Designing a nanobody against a Helicobacter YlxR domain-containing protein

Target, the YlxR domain-containing protein (possibly one domain of it): MSKVTRYYATKSVRMCVACRQRDLQKNLIRFKVLESALQLYDGSGRSFYVCYMCLPQRKTQQIIKRIVKKAENLQEQIEEIAQICQK

Starting nanobody: EVQLVESGGGLVQPGGSLTLSCAASGSISSFYAVAWYRQAPGKKRELVAGILKNGYISYMDSVKGRFTISRDNAKNSVYLQMNSLRAEDTAVYYCTATKGAVVTSDDDVYWGQGTLVTVSS

Folding the sequences together gives this model.
């Protein structure tokens, strides 16, 4: 398979866990899930996607809290990741 | 503290156009996002369109291609151009400005009072 063909074939559409809307992966924040923490996705492991406009909503933060059950600094982690993604 | 004031709502026929304006009392260019929400009678409030600090723009699916959000940082203003209006667009439209990616209190999000848009023949 040519590199160009593989690139277009692997271009990904993903779903925001909050609003359930589909978008290109590049338009979503991808969080990596650790046992008790979030971080920005680094290429491996469990992850989920949130669109940037859903992220501040209360329901979205509750959904993330359910996904990362024992995070002590969840709000701080979300804010740090969001700032990195907006640089 | 920032105050947001919407204007430009009104009665319009289906297929018509309106431009909503939102004037902020101070700079919101460094905020995480500015956005328009709407709420129709008996319905939950829904996000219509938003602009991130870095300029990325997002729309709800039902308004894509019909609505355009923009901002003018020099005027501390946000706009929503609404074209090809439909009856389901009837709602009170709210301008919002969100300081950070996490909302923990009412002080983290500023809301306008709303402007009514009615699409009716």
């Amino acid at each position: 398979m040519s590199k160009v063909t593989r690139y277009y074939a692997t271009k990904s559409v993903r779903m925001c866990v909050a609003c359930r809307q589909r978008d290109l992966q590049k338009n979503l924040i991808r969080f990596k899930v650790l046992e008790s923490a979030l971080q920005l996705y680094d290429g491996s492991g469990r992850s989920f996607y949130v669109c940037y406009m859903c992220l501040p909503q209360r329901k979205t933060q509750q959904i993330i809290k359910r996904i990362v059950k024992k995070a002590e600094n969840l709000q701080e982690q979300i804010e740090e990741i969001a700032q990195i993604c907006q640089k | 503290e920032v105050q947001l004031v919407e204007s430009g709502g009104g009665l319009v026929q289906p297929g018509g156009s309106l431009t909503l304006s939102c004037a902020a009392s101070g700079s919101i260019s460094s905020f995480y996002a500015v956005a328009w929400y709407r709420q129709a009678p008996g319905k939950k409030r829904e996000l219509v369109a938003g602009i991130l600090k870095n300029g990325y723009i997002s729309y709800m699916d039902s308004v894509k291609g019909r609505f355009t959000i923009s901002r003018d940082n020099a005027k501390n203003s946000v706009y929503l151009q609404m074209n090809s209006l439909r009856a389901e667009d009837t709602a009170v439209y709210y301008c919002t400005a969100t300081k950070g990616a996490v909302v923990t209190s009412d002080d983290d999000v500023y809301w306008g009072q709303g402007t009514l848009v009615t699409v009716s023949s």

Residues are numbered sequentially along each chain, not by an antibody scheme. All structures and binding effects here are computed predictions, not measurements.

At the start, binder Tyr32 in CDR1 hydrogen-bonds to the backbone of target Tyr52 and rests against target Tyr52, Pro56 and Gln86. Binder Ala33 and framework Leu47 meet target Met53. In CDR2, Leu52 touches target Tyr52, and Tyr56 touches target Asn27. In CDR3, Thr98 and Val103 contact target Pro56, while Ala101 and Val102 lie against target Leu55, Gln75 and Ile78 and hydrogen-bond through their backbones to target Glu79.

Substitutions are always in the binder. Each mutant is built on, and compared with, the best design so far, called the template.

1. Would Leu52Trp, Gly100Trp and Val103Trp make the nanobody bind any differently? Result: Yes, much more weakly, by prediction. Bulky indoles replace smaller residues beside target Tyr52, Pro56 and Glu79, and no reliable complex emerges. Crowding is plausible, though no single tryptophan can be blamed.

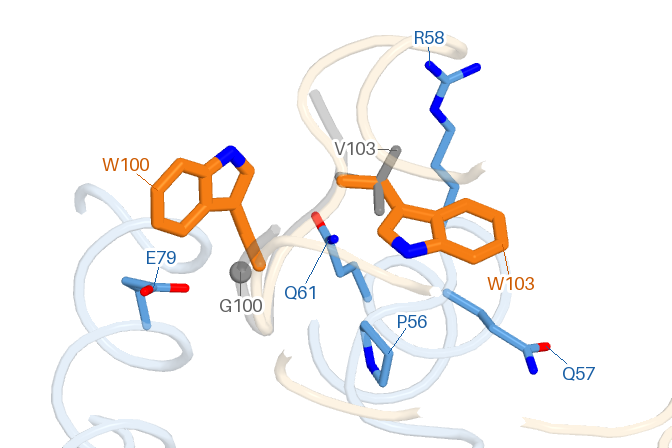
Val103Trp and Gly100Trp near target Pro56, Gln61 and Glu79, with old side chains gray, new ones orange and target residues blue. Only one of the repeated predictions is pictured each time, with dashes for its possible hydrogen bonds; the text goes by what most predictions agree on, which may be fewer bonds.

2. Is binding increased, decreased or unchanged by Tyr56Asp and Ala101Tyr? Result: Greatly decreased in the model, with no dependable placement. Ala101 sits against target Leu55 and Glu79, where a tyrosine ring may not fit, and Asp56 replaces the ring on target Asn27 with a short, charged group.

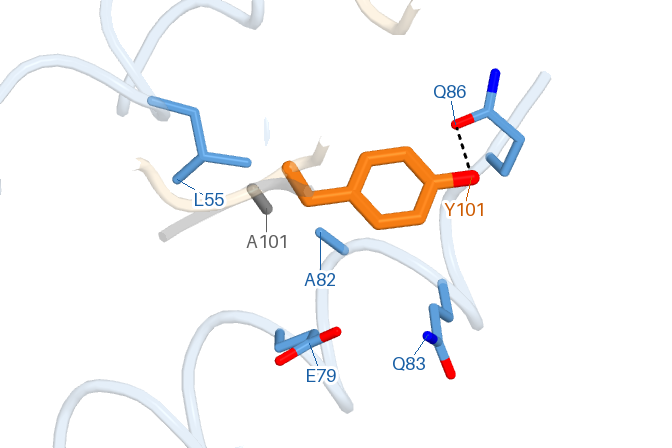
Ala101Tyr near target Leu55, Glu79 and Ala82.

3. Would skipping Tyr56Phe and Gly100Arg mean missing a better binder? Result: Yes, predicted binding improves, and this becomes the template. Without the hydroxyl, Phe56 keeps target Asn27 and adds target Tyr52, a suitable partner for a nonpolar ring. Arg100, like the glycine, only grazes target Pro56 and Glu79. Binder Asn54 gains target Gln86, while Ala101 loses its packing against target Glu79. Either substitution could account for the gain.

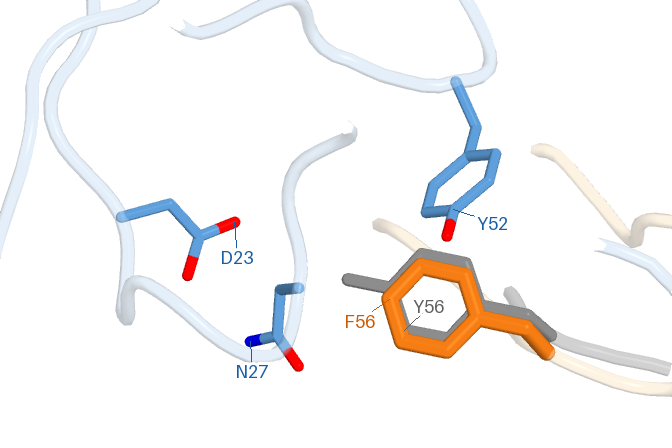
Tyr56Phe near target Asp23, Asn27 and Tyr52.

4. How would binding shift with Ala33Met, Phe56Tyr and Thr98Asn? Result: It is predicted to stay about level, so the template stands. Met33 keeps target Met53, and Tyr56 trades target Tyr52 for a hydrogen bond to target Asp23. Binder Leu52 and Ser58 gain target Met53, but Asn98 and Val103 ease off target Pro56. These changes may cancel.

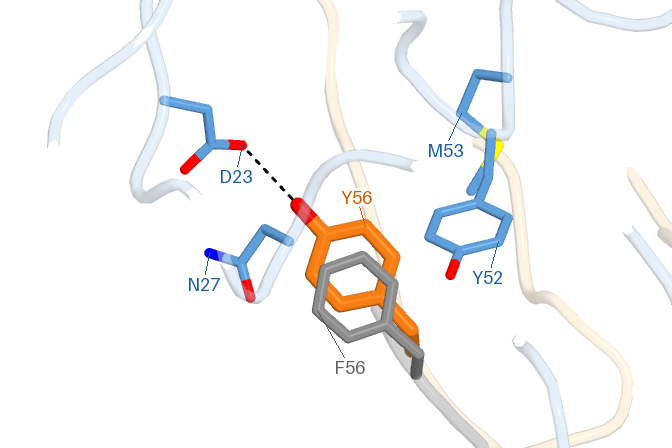
Phe56Tyr near target Asp23, Asn27 and Tyr52.

5. Gain, loss or no change from Leu52Ile and Asn54Pro? Result: A large predicted loss, without a credible complex. The original residues touch target Tyr52 and Gln86. Isoleucine branches closer to the backbone and proline restricts it, so either could distort CDR2.

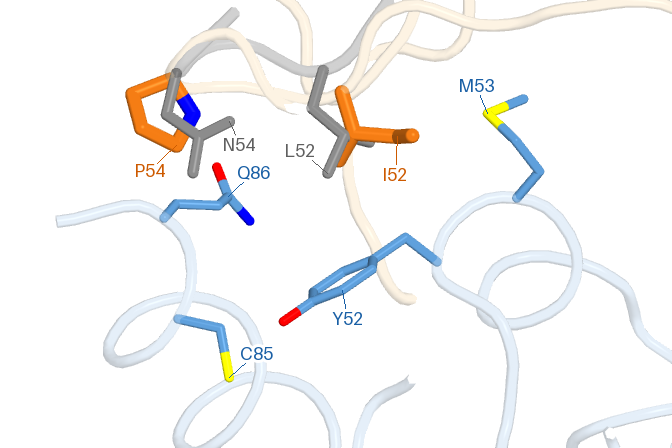
Leu52Ile and Asn54Pro near target Tyr52 and Gln86.

6. Would Gly50Ser, Leu52Glu and Asn54Ser tighten or loosen the grip? Result: Loosen it sharply in the model, leaving the binder's position uncertain. Glu52 puts a charge where leucine meets target Tyr52, which may be costly. The serines, near target Met53 and Gln86, could also contribute.

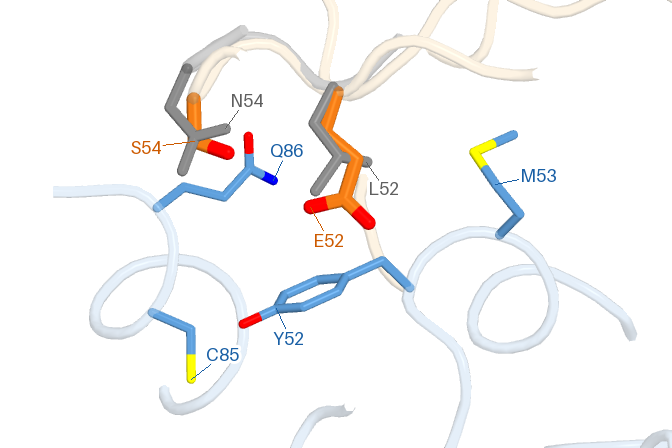
Leu52Glu and Asn54Ser, overlaid on the template's pose, near target Tyr52, Met53 and Gln86.

7. Would the nanobody bind any differently with Ser58Gly and Ala101Ser? Result: Yes, it is expected to bind more weakly. Gly58 gives up a faint contact with target Met53, and binder positions 101 and 102 lose their backbone hydrogen bonds to target Glu79. A new backbone bond from binder Asp61 to target Gln21 apparently cannot compensate.

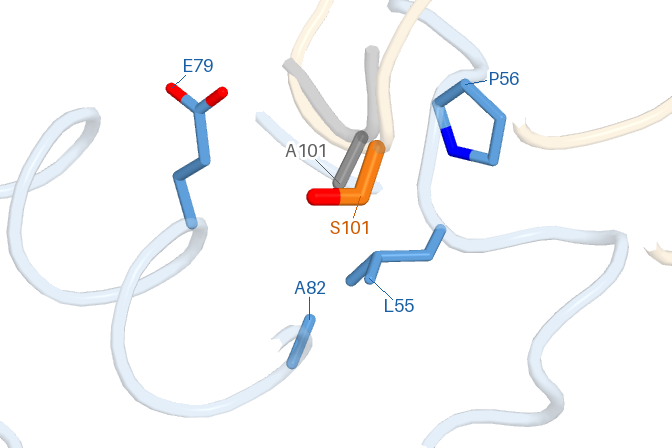
Ala101Ser near target Leu55, Pro56, Glu79 and Ala82.

8. Do Gly50Ala and Phe56Ser leave binding increased, decreased or unchanged? Result: Essentially unchanged by prediction, and neither is kept. Ser56 lets go of target Asn27 and Tyr52, while Ala50's methyl meets target Met53 and binder Tyr32 gains a backbone hydrogen bond to target Gln86. The ring at 56 seems dispensable, at least in this pairing.

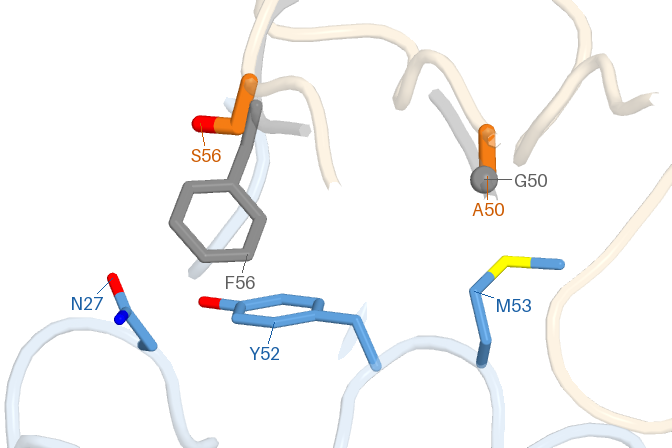
Phe56Ser and Gly50Ala near target Asn27, Tyr52 and Met53.

9. Would dropping Thr98Arg and Ala101Gly cost us a better binder? Result: No, predicted binding falls steeply, with no settled pose. Arginine may be too long for threonine's place against target Pro56. Glycine may slacken the backbone that bonds to target Glu79.

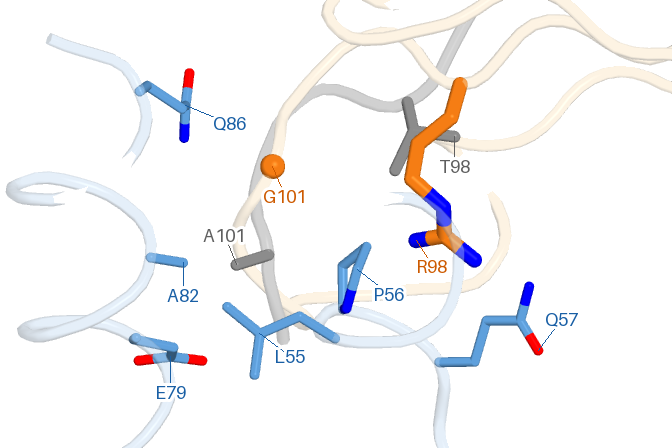
Ala101Gly and Thr98Arg near target Leu55, Pro56 and Glu79.

10. How would binding respond to Phe56Tyr and Val103Leu? Result: It is predicted to weaken. Tyr56 loses target Tyr52 and only brushes target Asn27, while Leu103 stays on target Pro56. Reduced ring contact may matter, but Phe56Tyr also occurs in the neutral mutant 4, so the cause is unresolved.

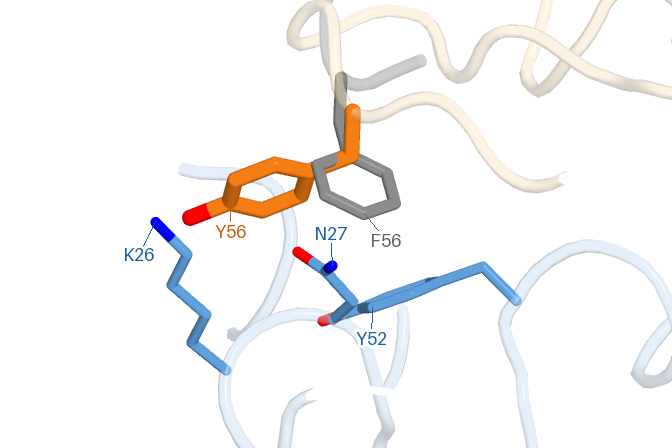
Phe56Tyr near target Lys26, Asn27 and Tyr52.

11. Gain, loss or no change from Ala33Leu and Tyr59Leu? Result: A predicted gain, giving a new template. Leu33 offers target Met53 a larger nonpolar side chain, and Leu59 lightly touches target Gln21 and Met53, where tyrosine has no steady contact. Binder Ser58 and Met60 also close on target Met53, with Met60 reaching target Gln21. Enclosing the methionine may outweigh binder Asn54 and Phe56 drawing back from target Gln86 and Tyr52.

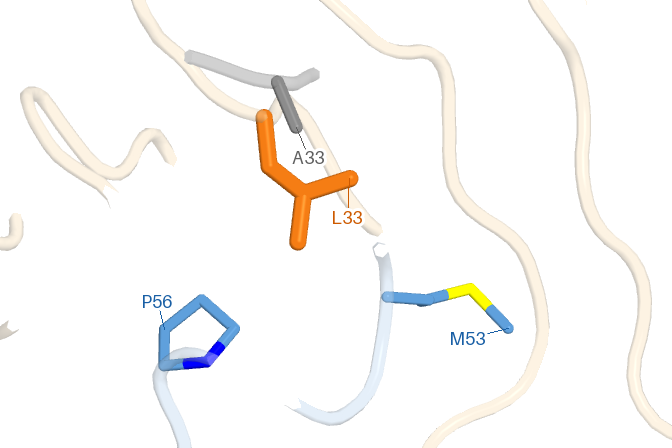
Ala33Leu near target Met53 and Pro56.

12. Would Leu52Asp and Ser58Thr tighten or loosen the grip? Result: Loosen it greatly, by prediction. Thr58 keeps target Met53, but Asp52 leaves target Tyr52 to hydrogen-bond with target Gln86, and binder Val102 loses target Gln61. Neighboring CDR2 residues gain contacts, yet these seem a poor exchange for leucine against an aromatic ring.

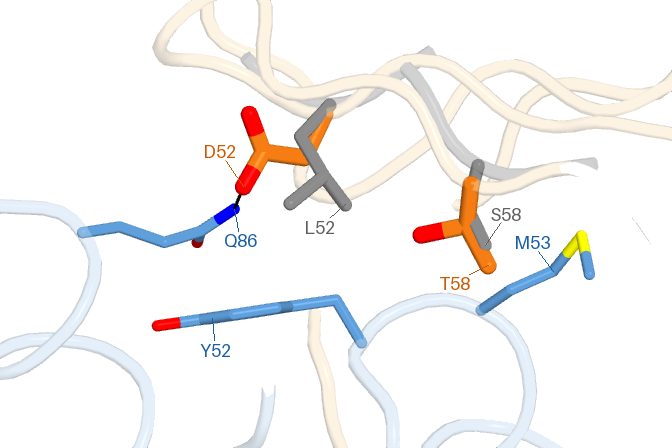
Leu52Asp and Ser58Thr near target Tyr52, Met53 and Gln86.

13. Would Asn54Leu and Ala101Asp change how the nanobody binds? Result: Yes, modelled binding is far weaker, with no trustworthy arrangement. Asn54 only skims target Gln86, whereas Ala101 touches target Leu55 and bonds to target Glu79. An aspartate there could repel the glutamate.

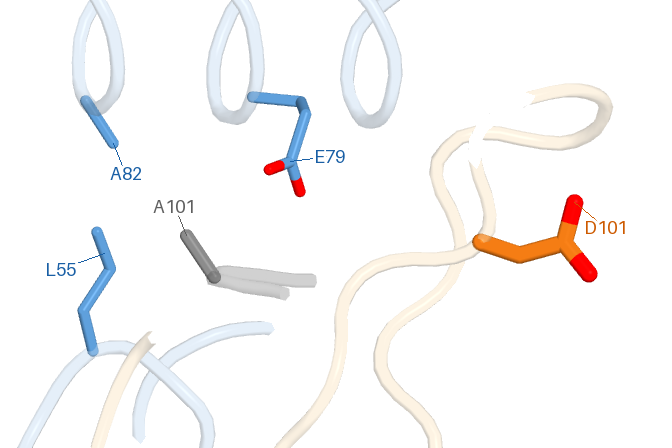
Ala101Asp, overlaid on the template's pose, near target Leu55, Glu79 and Ala82.

14. Is binding increased, decreased or unchanged with Ser58Met and Val102Trp? Result: About unchanged in the model, so the template stays. Met58 extends from target Met53 to Cys51 and Tyr52. Trp102 keeps valine's contacts, including the backbone bond to target Glu79, and adds target Ile64, Lys65 and Leu74. Both sites accept bulk, but the contacts do not explain the lack of gain.

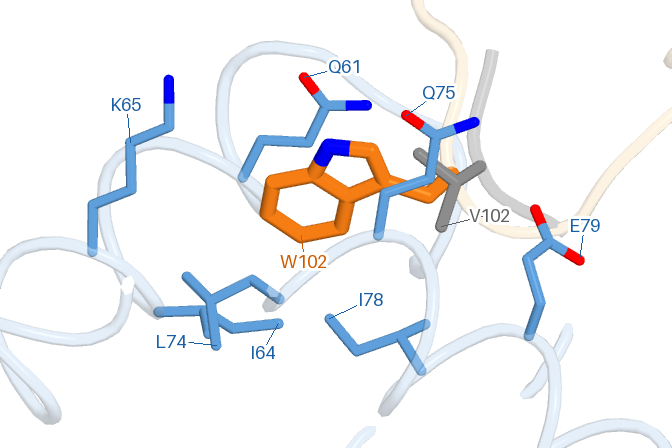
Val102Trp near target Gln61, Ile64, Lys65, Leu74 and Ile78.

15. Would omitting Leu59Tyr and Val103Ala mean overlooking a better binder? Result: No, predicted binding declines. Ala103 settles against target Pro56, but Tyr59 has no steady partner, binder Met60 loses target Gln21 and Met53, and Asp61 loses its backbone bond to target Gln21. With mutant 11, this suggests that Leu59 helps position its neighbors.

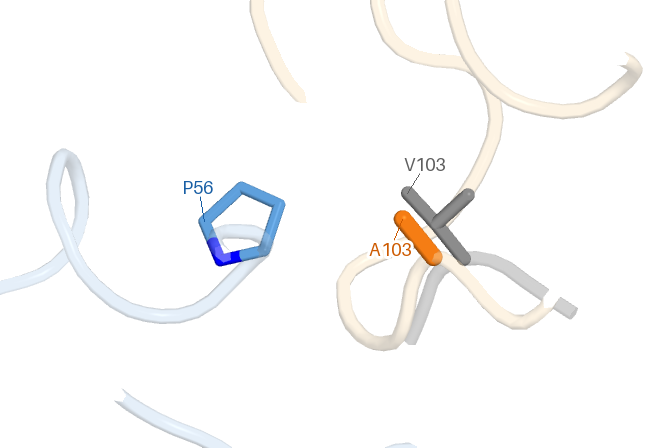
Val103Ala near target Pro56.

16. How would binding shift with Asn54Thr, Ile57Thr and Thr104Tyr? Result: It is predicted to strengthen, and all three enter the template. Position 54 goes from grazing target Gln86 to lying against target Lys87 and hydrogen-bonding to its backbone. The longer Tyr104 engages target Gln75 in the same way, where threonine scarcely reaches. Position 57 still has no steady contact, while binder Leu33 gains target Pro56 and Phe56 gains target Lys87. The new bonds plausibly secure the edges of the site.

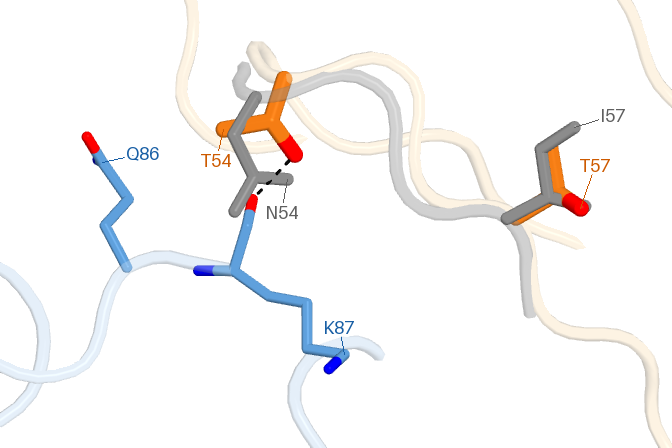
Asn54Thr and Ile57Thr with target Gln86 and Lys87.

17. Gain, loss or no change from Tyr32Ser, Leu33Tyr and Val103Leu? Result: A large computed loss, with no convincing complex. Ser32 removes the ring lying on target Tyr52 and Pro56, and Tyr33 may crowd target Met53. Val103 has only light contacts, though its replacement also features in the decline of mutant 10.

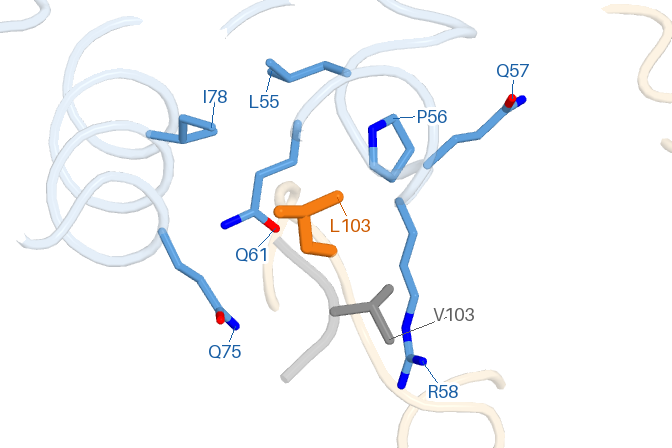
Val103Leu near target Pro56, Gln61 and Gln75.

18. Would Gly50Ala and Tyr104Phe tighten or loosen the grip? Result: Loosen it greatly in the model. Phe104 touches target Gln75 and Glu76 but lacks tyrosine's hydrogen bond. Ala50 meets target Met53 as binder Leu33 loses it, and binder Tyr37 and Thr54 lose hydrogen bonds to target Gln57 and Lys87. The missing hydroxyl may matter, or Ala50, tolerated alongside Ala33 in mutant 8, may compete with Leu33.

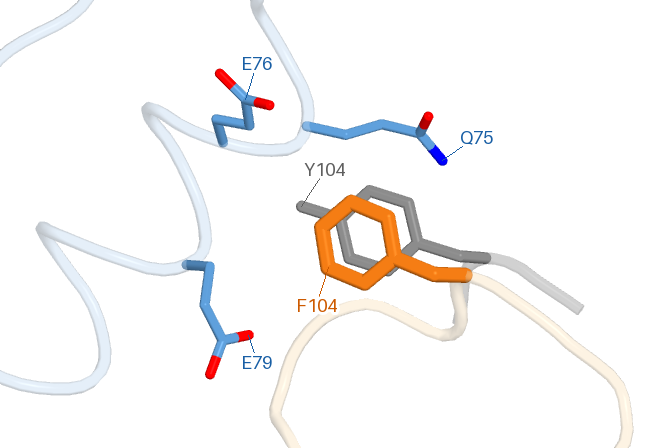
Tyr104Phe near target Gln75, Glu76 and Glu79.

19. Would Ser58Phe and Arg100Asn make the nanobody bind any differently? Result: Yes, more weakly, by prediction. Phe58 keeps target Met53 and adds target Tyr52, but Asn100 hardly reaches target Glu79, against which arginine now rests. Losing a long, positive side chain beside that acid may outweigh the added ring.

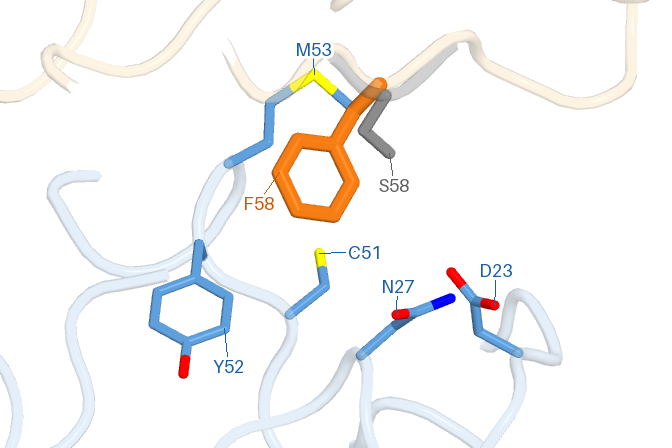
Ser58Phe near target Asn27, Tyr52 and Met53.

The best design is mutant 16, which carries Ala33Leu, Asn54Thr, Tyr56Phe, Ile57Thr, Tyr59Leu, Gly100Arg and Thr104Tyr. It is predicted to bind far better than the start, with moderate confidence in its modelled interface.

Final nanobody: EVQLVESGGGLVQPGGSLTLSCAASGSISSFYLVAWYRQAPGKKRELVAGILKTGFTSLMDSVKGRFTISRDNAKNSVYLQMNSLRAEDTAVYYCTATKRAVVYSDDDVYWGQGTLVTVSS

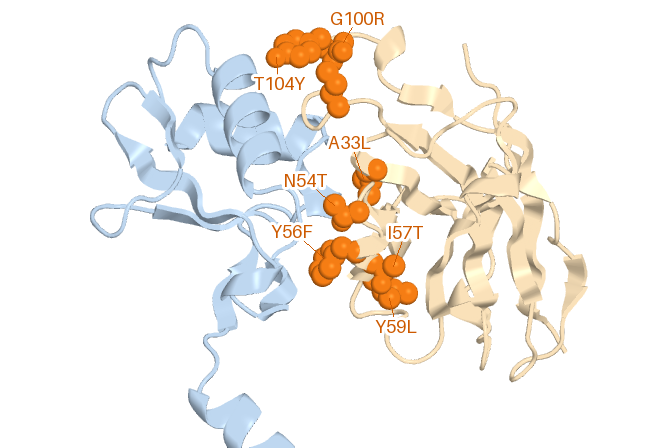
The final complex, with the target pale blue, the binder pale orange and side chains that differ from the start as orange spheres.

What does this target want? Because the substitutions come in groups, individual preferences are inferences. The predictions favor a largely nonpolar cover over target Tyr52, Met53 and Pro56, built from binder Tyr32, Leu33, Leu47, Leu52, Met60 and Thr98, with Leu59 in support. In CDR3 they favor alanine at 101 and a hydrophobic residue at 102, their backbones bonded to target Glu79, with Arg100 alongside. At the edges they favor hydrogen bonds from binder Tyr37, Thr54, Asp61 and Tyr104 to target Gln57, Lys87, Gln21 and Gln75, respectively.

Binder positions 56 and 58 appear more forgiving, though extra contact alone does not ensure a predicted gain. The predictions argue against replacing binder Leu52, Ala101 or Val103, since every mutant that does so fares worse, and against bringing acidic or bulky side chains to positions 52 and 101.